A proline in a loop near the C-terminus marked the binding site on the target, a bacterial MoaD/ThiS family protein. A 90-residue helical minibinder was modelled against it. Every structure and binding effect described here was predicted by computation, not measured.

Target sequence: MRFLLSNPFTKVAGKELELGLSHPVSLRELIGRLPSELVKMIHHGDSISDVELCAHVMFFNKVRLLRLDDFINDDDIVRVMLPPSGG

Starting binder: MKVVKKFLYAMVKVMPPMIAEDYRELLDELFPDEEEDPAKQRIALIILKGAMYYVRKGLLNPKDVFSPEEYEEFKKYEDLSEIEMLKYLN

A model of the two together, with the target as the first chain:
């Protein structure tokens, strides 16, 4: 699967991250596999909710905004953007 | 969706420069000149909900962007964006 990053996330992780998945993985688990500097920008605690997450970052595909318990397939492309309010 | 498109491009003009171009590129993908896509409309309404932050801060005013007739149409989409965001969080 591929994350397509936008500013400011590109500063710590570049424009794209690729992760190989042998099976569908929740967005929550997949976030835990990201570089630690990127994770620190995305949330500030040991656990997060969808409400808390969407205050800081949007994860979406061509169809919808993604929730933490949504499953990601290996062929998925997920865009990562700062919300219009700036996080 | 014509009024939503107009408003979101107006938002880009007042966004912080660091993220403005990223949003312009996204909006170009969401609003092609051709037939509307319901999935893209859903994403646009979620972005519209976030754009209301600029209205609340006084950085963007729908009455400056729209004629009175356009503004009445825009209010309809503003309400829809709230409903769409609530569906996402549930």
């Amino acid at each position: 699967m591929r994350f397509l990053l936008s500013n400011p996330f590109t500063k710590v992780a570049g424009k794209e991250l690729e992760l190989g998945l042998s099976h569908p993985v929740s967005l929550r688990e997949l976030i835990g596999r990201l570089p630690s500097e990127l994770v620190k920008m995305i949330h500030h605690g040991d656990s997060i909710s969808d409400v808390e997450l969407c205050a800081h970052v949007m994860f979406f595909n061509k169809v919808r905004l993604l929730r933490l318990d949504d499953f990601i397939n290996d062929d998925d492309i997920v865009r990562v953007m700062l919300p219009p309010s700036g996080g | 969706m014509k009024v939503v498109k107009k408003f979101l491009y107006a938002m880009v003009k007042v966004m912080p420069p660091m993220i403005a171009e990223d949003y312009r590129e996204l909006l170009d993908e969401l609003f092609p000149d051709e037939e509307e896509d319901p999935a893209k409309q859903r994403i646009a309404l979620i972005i519209l909900k976030g754009a209301m932050y600029y209205v609340r801060k006084g950085l963007l005013n729908p009455k400056d962007v729209f004629s009175p007739e356009e503004y009445e149409e825009f209010k309809k989409y503003e309400d829809l964006s709230e409903i769409e965001m609530l569906k996402y969080l549930n």

That proline, target P84, was surrounded by binder M11, M15, Y23 and Y54. The binder's second helix lay against target S6 to P8, F60 and R79 to L82, while its third and fourth helices met the target loop from V63 to R67. Each trial changed the best design so far, called the baseline, and was compared with it.

## Trial 1: A39N

A39N scored above the starting design and became the baseline. Alanine in this third-helix position had rested against target V63, and asparagine did the same. A small polar amide may have suited the edge of the target loop, but the contacts did not explain the gain.

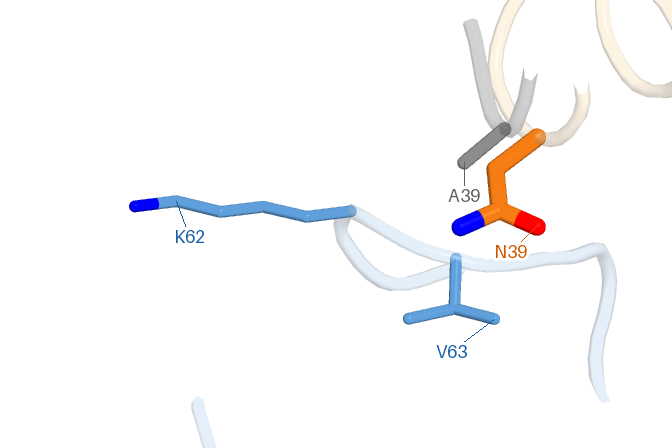
A39N beside target K62 and V63, with the old side chain in gray, the new one in orange and target residues in blue. Each close-up shows one of several predicted models, with close polar atoms joined by dashes; the text counts only contacts that most of the models share.

## Trial 2: K49F + K57Q

By the model, K49F + K57Q made the design more likely to bind, and both changes were kept. Neither third-helix position touched the target steadily, before or after. Elsewhere, binder R42 reached target R64, and binder I43 moved from R64 to target F60 and K62, while binder M18 lost its backbone hydrogen bond to target N7. Removing two positive charges or adding an aromatic ring may have acted indirectly, and neither change could be credited alone.

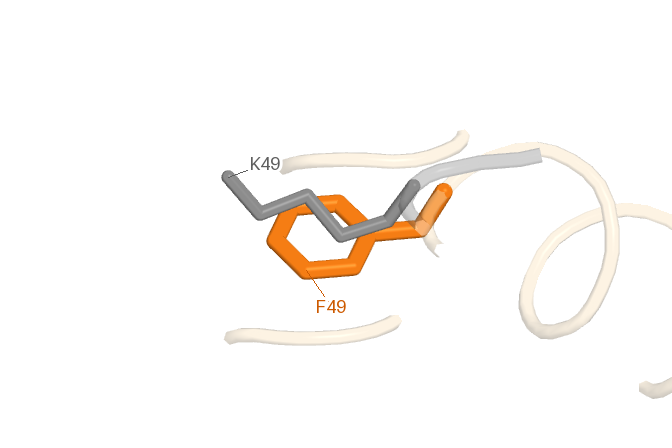
K49F, with no target residue near enough to be drawn.

## Trial 3: N39R

N39R was inferior by the score, so asparagine stayed. Arginine still lay against target V63, but binder R42, a helical turn away, lost both a hydrogen bond to the V63 backbone and its contact with target R64. Another long, positive side chain may have disturbed R42 beside a target loop already carrying K62 and R64.

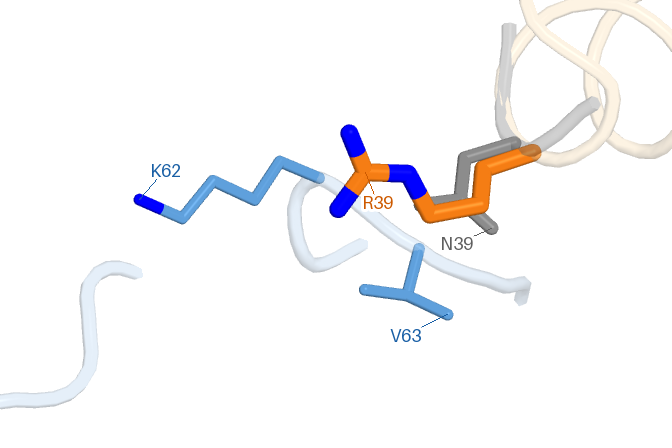
N39R with target K62 and V63.

## Trial 4: M18S + D22R

M18S + D22R, both in the second helix, scored far below the baseline and was discarded. Serine gained a backbone hydrogen bond to target N7 but lacked methionine's contact with P8. Arginine exchanged aspartate's hydrogen bond to the N7 backbone for one to the backbone of target L5, and also reached M81. Binder R42 again let go of its loop. The new hydrogen bonds apparently did not compensate, though the effects of shortening one residue and reversing the other's charge could not be separated.

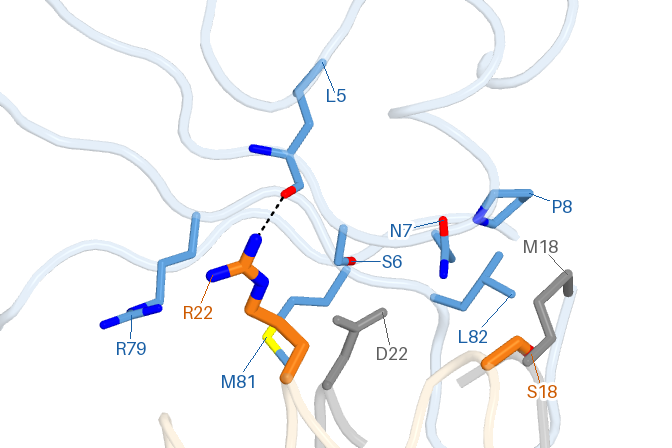
M18S + D22R among target L5 to P8, R79, M81 and L82.

## Trial 5: I47A

I47A was expected to hurt binding greatly and was not kept. This third-helix isoleucine only grazed target P84, as did alanine, so direct contact did not account for the loss. Binder I43, however, slipped off target V63. The bulk of I47 plausibly supported the binder's own packing and held its neighbors in place.

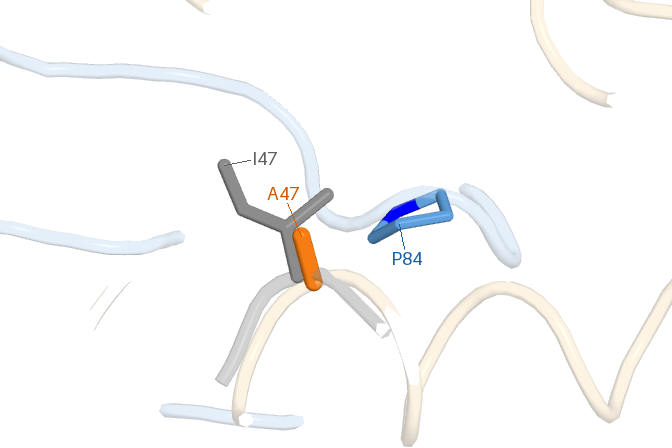
I47A near target P84.

## Trial 6: Y88T

Y88T scored about level with the baseline, which was left as it was. In the fourth helix, tyrosine had touched target L65 and R67. Threonine kept only L65, while binder L89 picked up target C54. The aromatic ring therefore seemed dispensable.

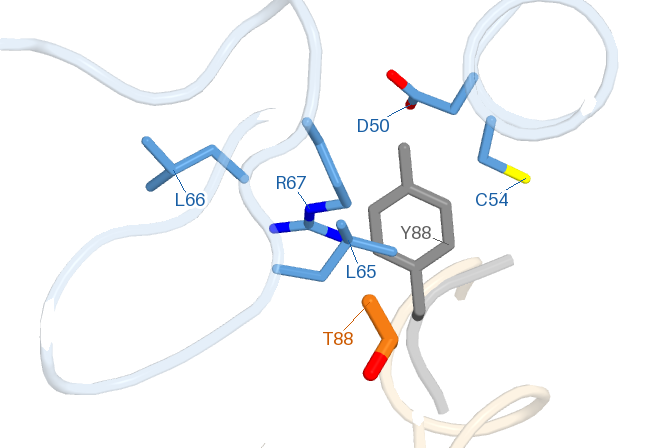
Y88T with target D50, C54 and L65 to R67.

## Trial 7: I43V

With I43V, the design was far less likely to bind, by the model, and isoleucine was retained. Valine still met target F60 and V63 from the third helix, and touched R64 in place of K62. Around it the contacts with V63 were rearranged: binder L30 and K40 moved in, N39 lost touch, and R42 lost its hydrogen bond. Removing a single carbon appeared enough to alter how the helix sat on the loop.

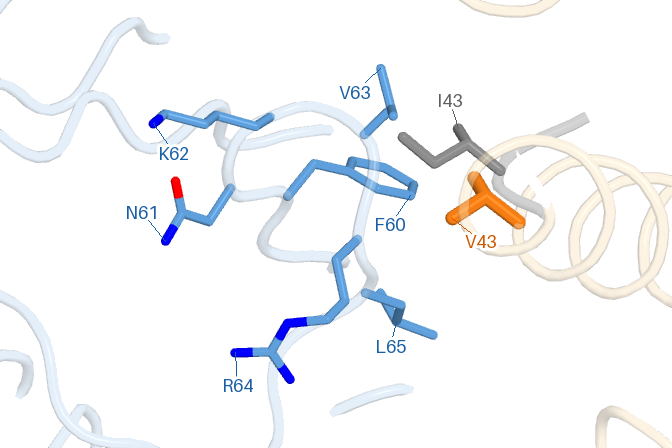
I43V against target F60 to L65.

## Trial 8: I19L + Y88T

I19L + Y88T was superior by the score and became the baseline. Isoleucine in the second helix had only brushed target N7 and L82 to P84, whereas leucine settled against L82 and P84. Binder Y23 also gained target P83, and binder I46 gained L65. Threonine again kept L65 and gave up R67. Because Y88T alone had made little difference, I19L was the likelier source of the gain, perhaps because leucine, branching farther from the backbone, fitted this nonpolar stretch more closely.

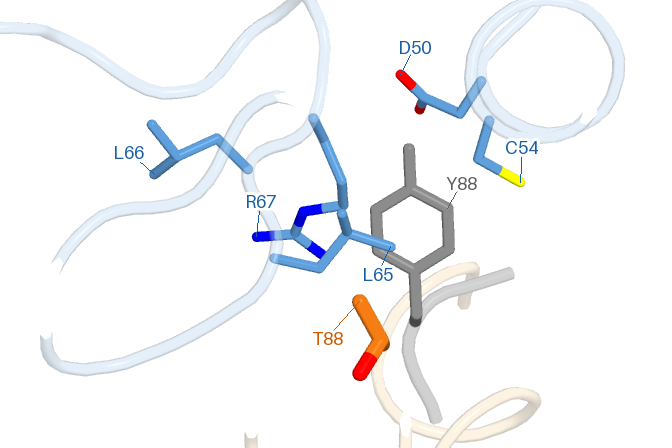
The Y88T change of this pair, with target D50, C54 and L65 to R67.

## Trial 9: R42I

R42I scored below the baseline and was set aside. Arginine had reached from the third helix to hydrogen-bond with the backbone of target V63 and lie along R64. Isoleucine made no lasting contact, and binder I46 lost target L65. The position seemed to call for length and a hydrogen-bond donor, both of which isoleucine lacked.

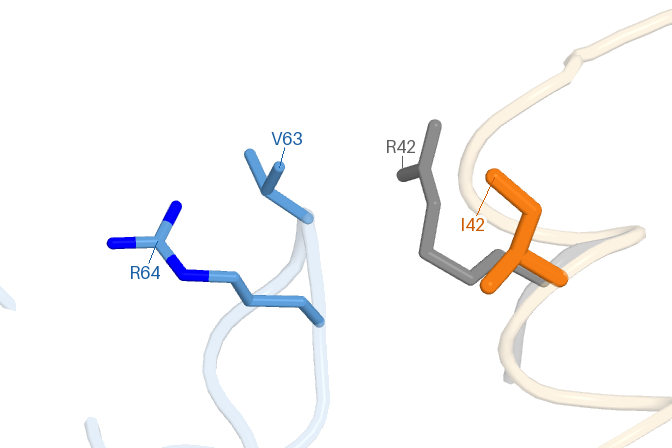
R42I with target V63 and R64.

## Trial 10: R42A + I46S

The pair R42A + I46S was far inferior by the score and was dropped. Alanine scarcely reached target V63, forfeiting the hydrogen bond and the R64 contact. Serine, a turn farther along, still touched target L65, but offered that leucine a small polar group in place of a hydrocarbon surface. This mismatch may have added to the cost of losing arginine.

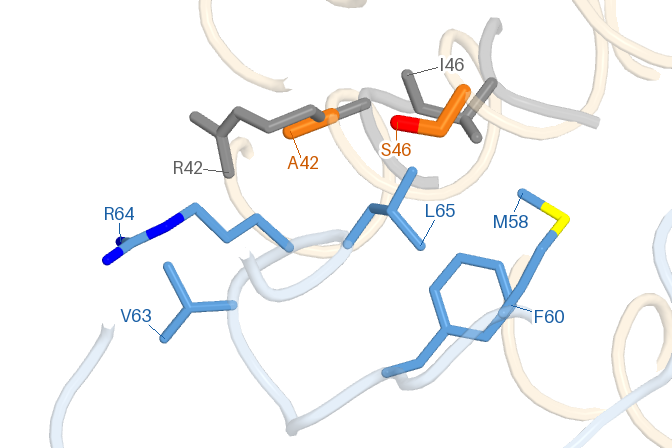
R42A + I46S with target M58, F60 and V63 to L65.

## Trial 11: M18L + N39E

M18L + N39E was expected to hurt, and neither change was adopted. Methionine had rested on target N7, whereas leucine only skimmed N7 and K11. Glutamate kept the contact with target V63, but binder R42 and I46 came away from target R64 and L65, respectively. Either change could have been responsible, although neither charge tried at position 39 had improved on neutral asparagine.

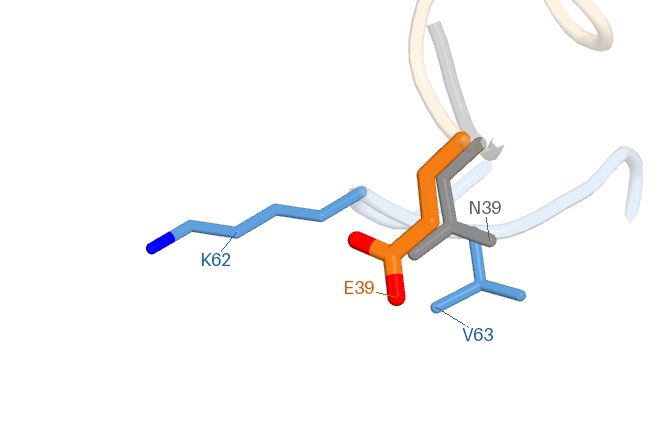
N39E beside target K62 and V63.

## Trial 12: R42V + T88D

R42V + T88D left the design much less likely to bind, by the model, and the baseline stood. Valine lost arginine's hold on target V63 and R64. Binder I43 also separated from target F60 and R64, and binder I46 from L65. Aspartate touched target L65 as threonine had, but placed a charge against that nonpolar side chain, which may have compounded the loss at position 42.

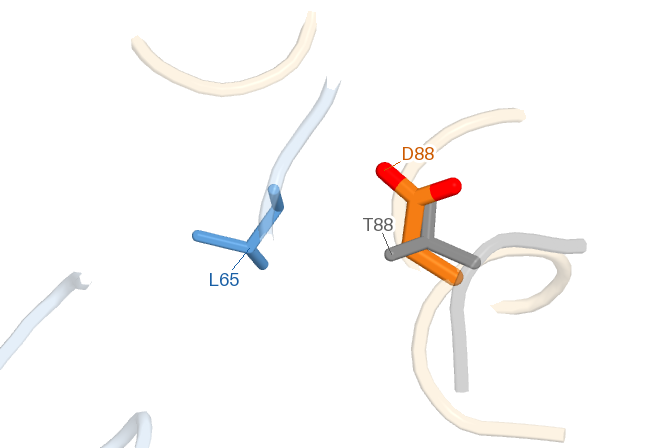
T88D next to target L65.

## Trial 13: I47V + A51R

I47V + A51R scored far below the baseline and was rejected. Both original third-helix residues had lain at the fringe of target P84. The variant could not be placed reliably on the target, so its contacts were unknown. Arginine may have crowded the space around the proline, valine may have weakened the packing at position 47, or both.

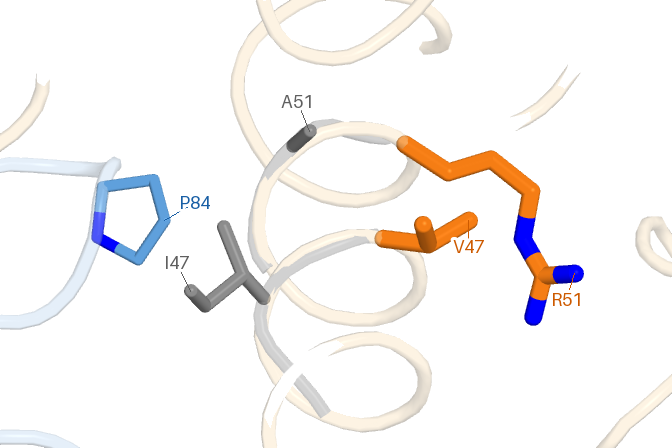
I47V + A51R near target P84, with the variant overlaid on the baseline's pose.

## Trial 14: M11I

M11I was expected neither to help nor to hurt much, and methionine remained. It had reached target P84 from the first helix, while isoleucine made no consistent contact. This part of the proline's enclosure apparently contributed little.

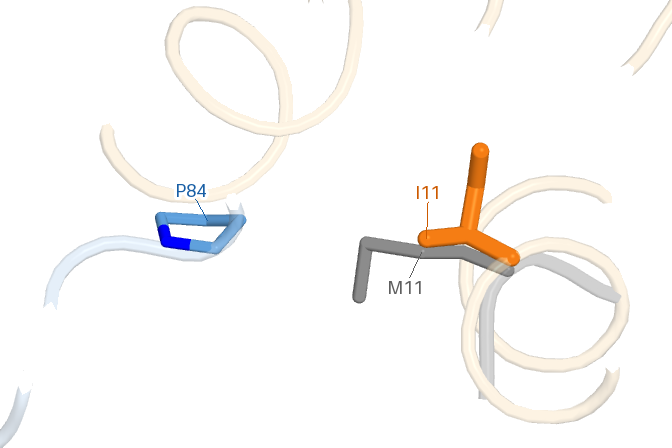
M11I with target P84.

## Trial 15: L19Q + Y23L

By the score, L19Q + Y23L was far inferior, and it was not carried forward. In the baseline, binder L19 covered target L82 and P84, while Y23 lay against M81, P83 and P84 and hydrogen-bonded to the L82 backbone. No dependable arrangement of the variant complex emerged. Making one second-helix position polar while removing the other's ring and hydroxyl probably disrupted the center of the interface, though the share of each was unknown.

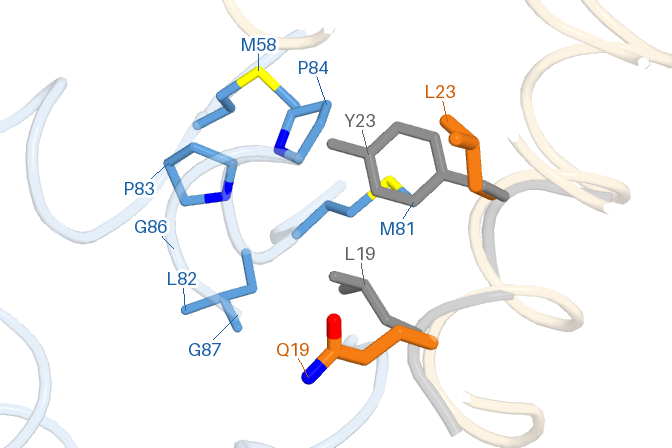
L19Q + Y23L with target M58, M81 to P84, G86 and G87.

## Trial 16: A51G

A51G was about as likely to bind as the baseline, by the model, and alanine was kept. Like alanine, glycine in this third-helix position made only glancing contact with target P84. Binder M11 lost its contact with the proline, again at little apparent cost. Position 51 seemed to tolerate either small residue.

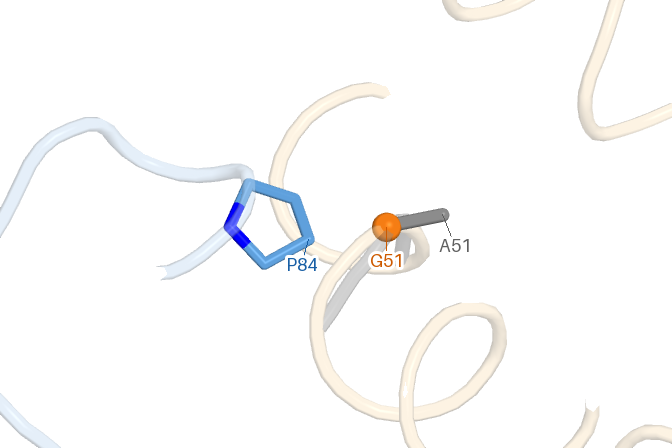
A51G near target P84.

## The resulting design

The best design came from trial 8 and carried I19L + A39N + K49F + K57Q + Y88T. It scored far above the starting binder, and its interface was predicted with confidence.

Final binder: MKVVKKFLYAMVKVMPPMLAEDYRELLDELFPDEEEDPNKQRIALIILFGAMYYVRQGLLNPKDVFSPEEYEEFKKYEDLSEIEMLKTLN

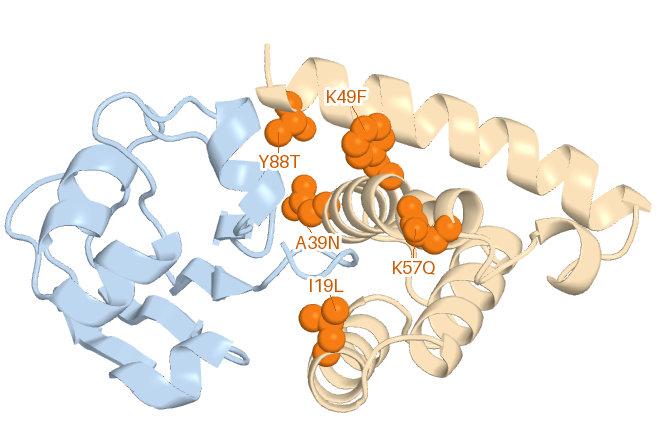
The whole final complex, with the target in pale blue, the binder in pale orange and side chains that differ from the start as orange spheres.

Around target M81 to P84, the predictions favored a close-fitting nonpolar and aromatic surface: leucine at binder position 19, with Y23 and Y54 supplying rings for packing and hydroxyls for hydrogen bonds to the target backbone. Acidic residues flanked this surface, binder D22 bonding to target N7 and binder E29 forming a salt bridge with target R79. Y54 and E29 were never varied, and D22 and Y23 changed only in pairs, so their individual importance was less certain.

Along target F60 to L65, the predictions favored neutral asparagine at binder position 39, arginine at 42 to reach the V63 backbone, and isoleucine at 43 and probably 46. Isoleucine was also preferred at 47, despite hardly touching the target, whereas position 11 accepted isoleucine, 51 glycine and 88 threonine. The predictions argued against shortening I43 or I47, replacing R42 with a nonpolar residue, and putting arginine at 39. On the weaker evidence of paired changes, they also disfavored polar residues at 19 or 46, the loss of Y23, a reversed charge at 22, and new charges at 39, 51 or 88.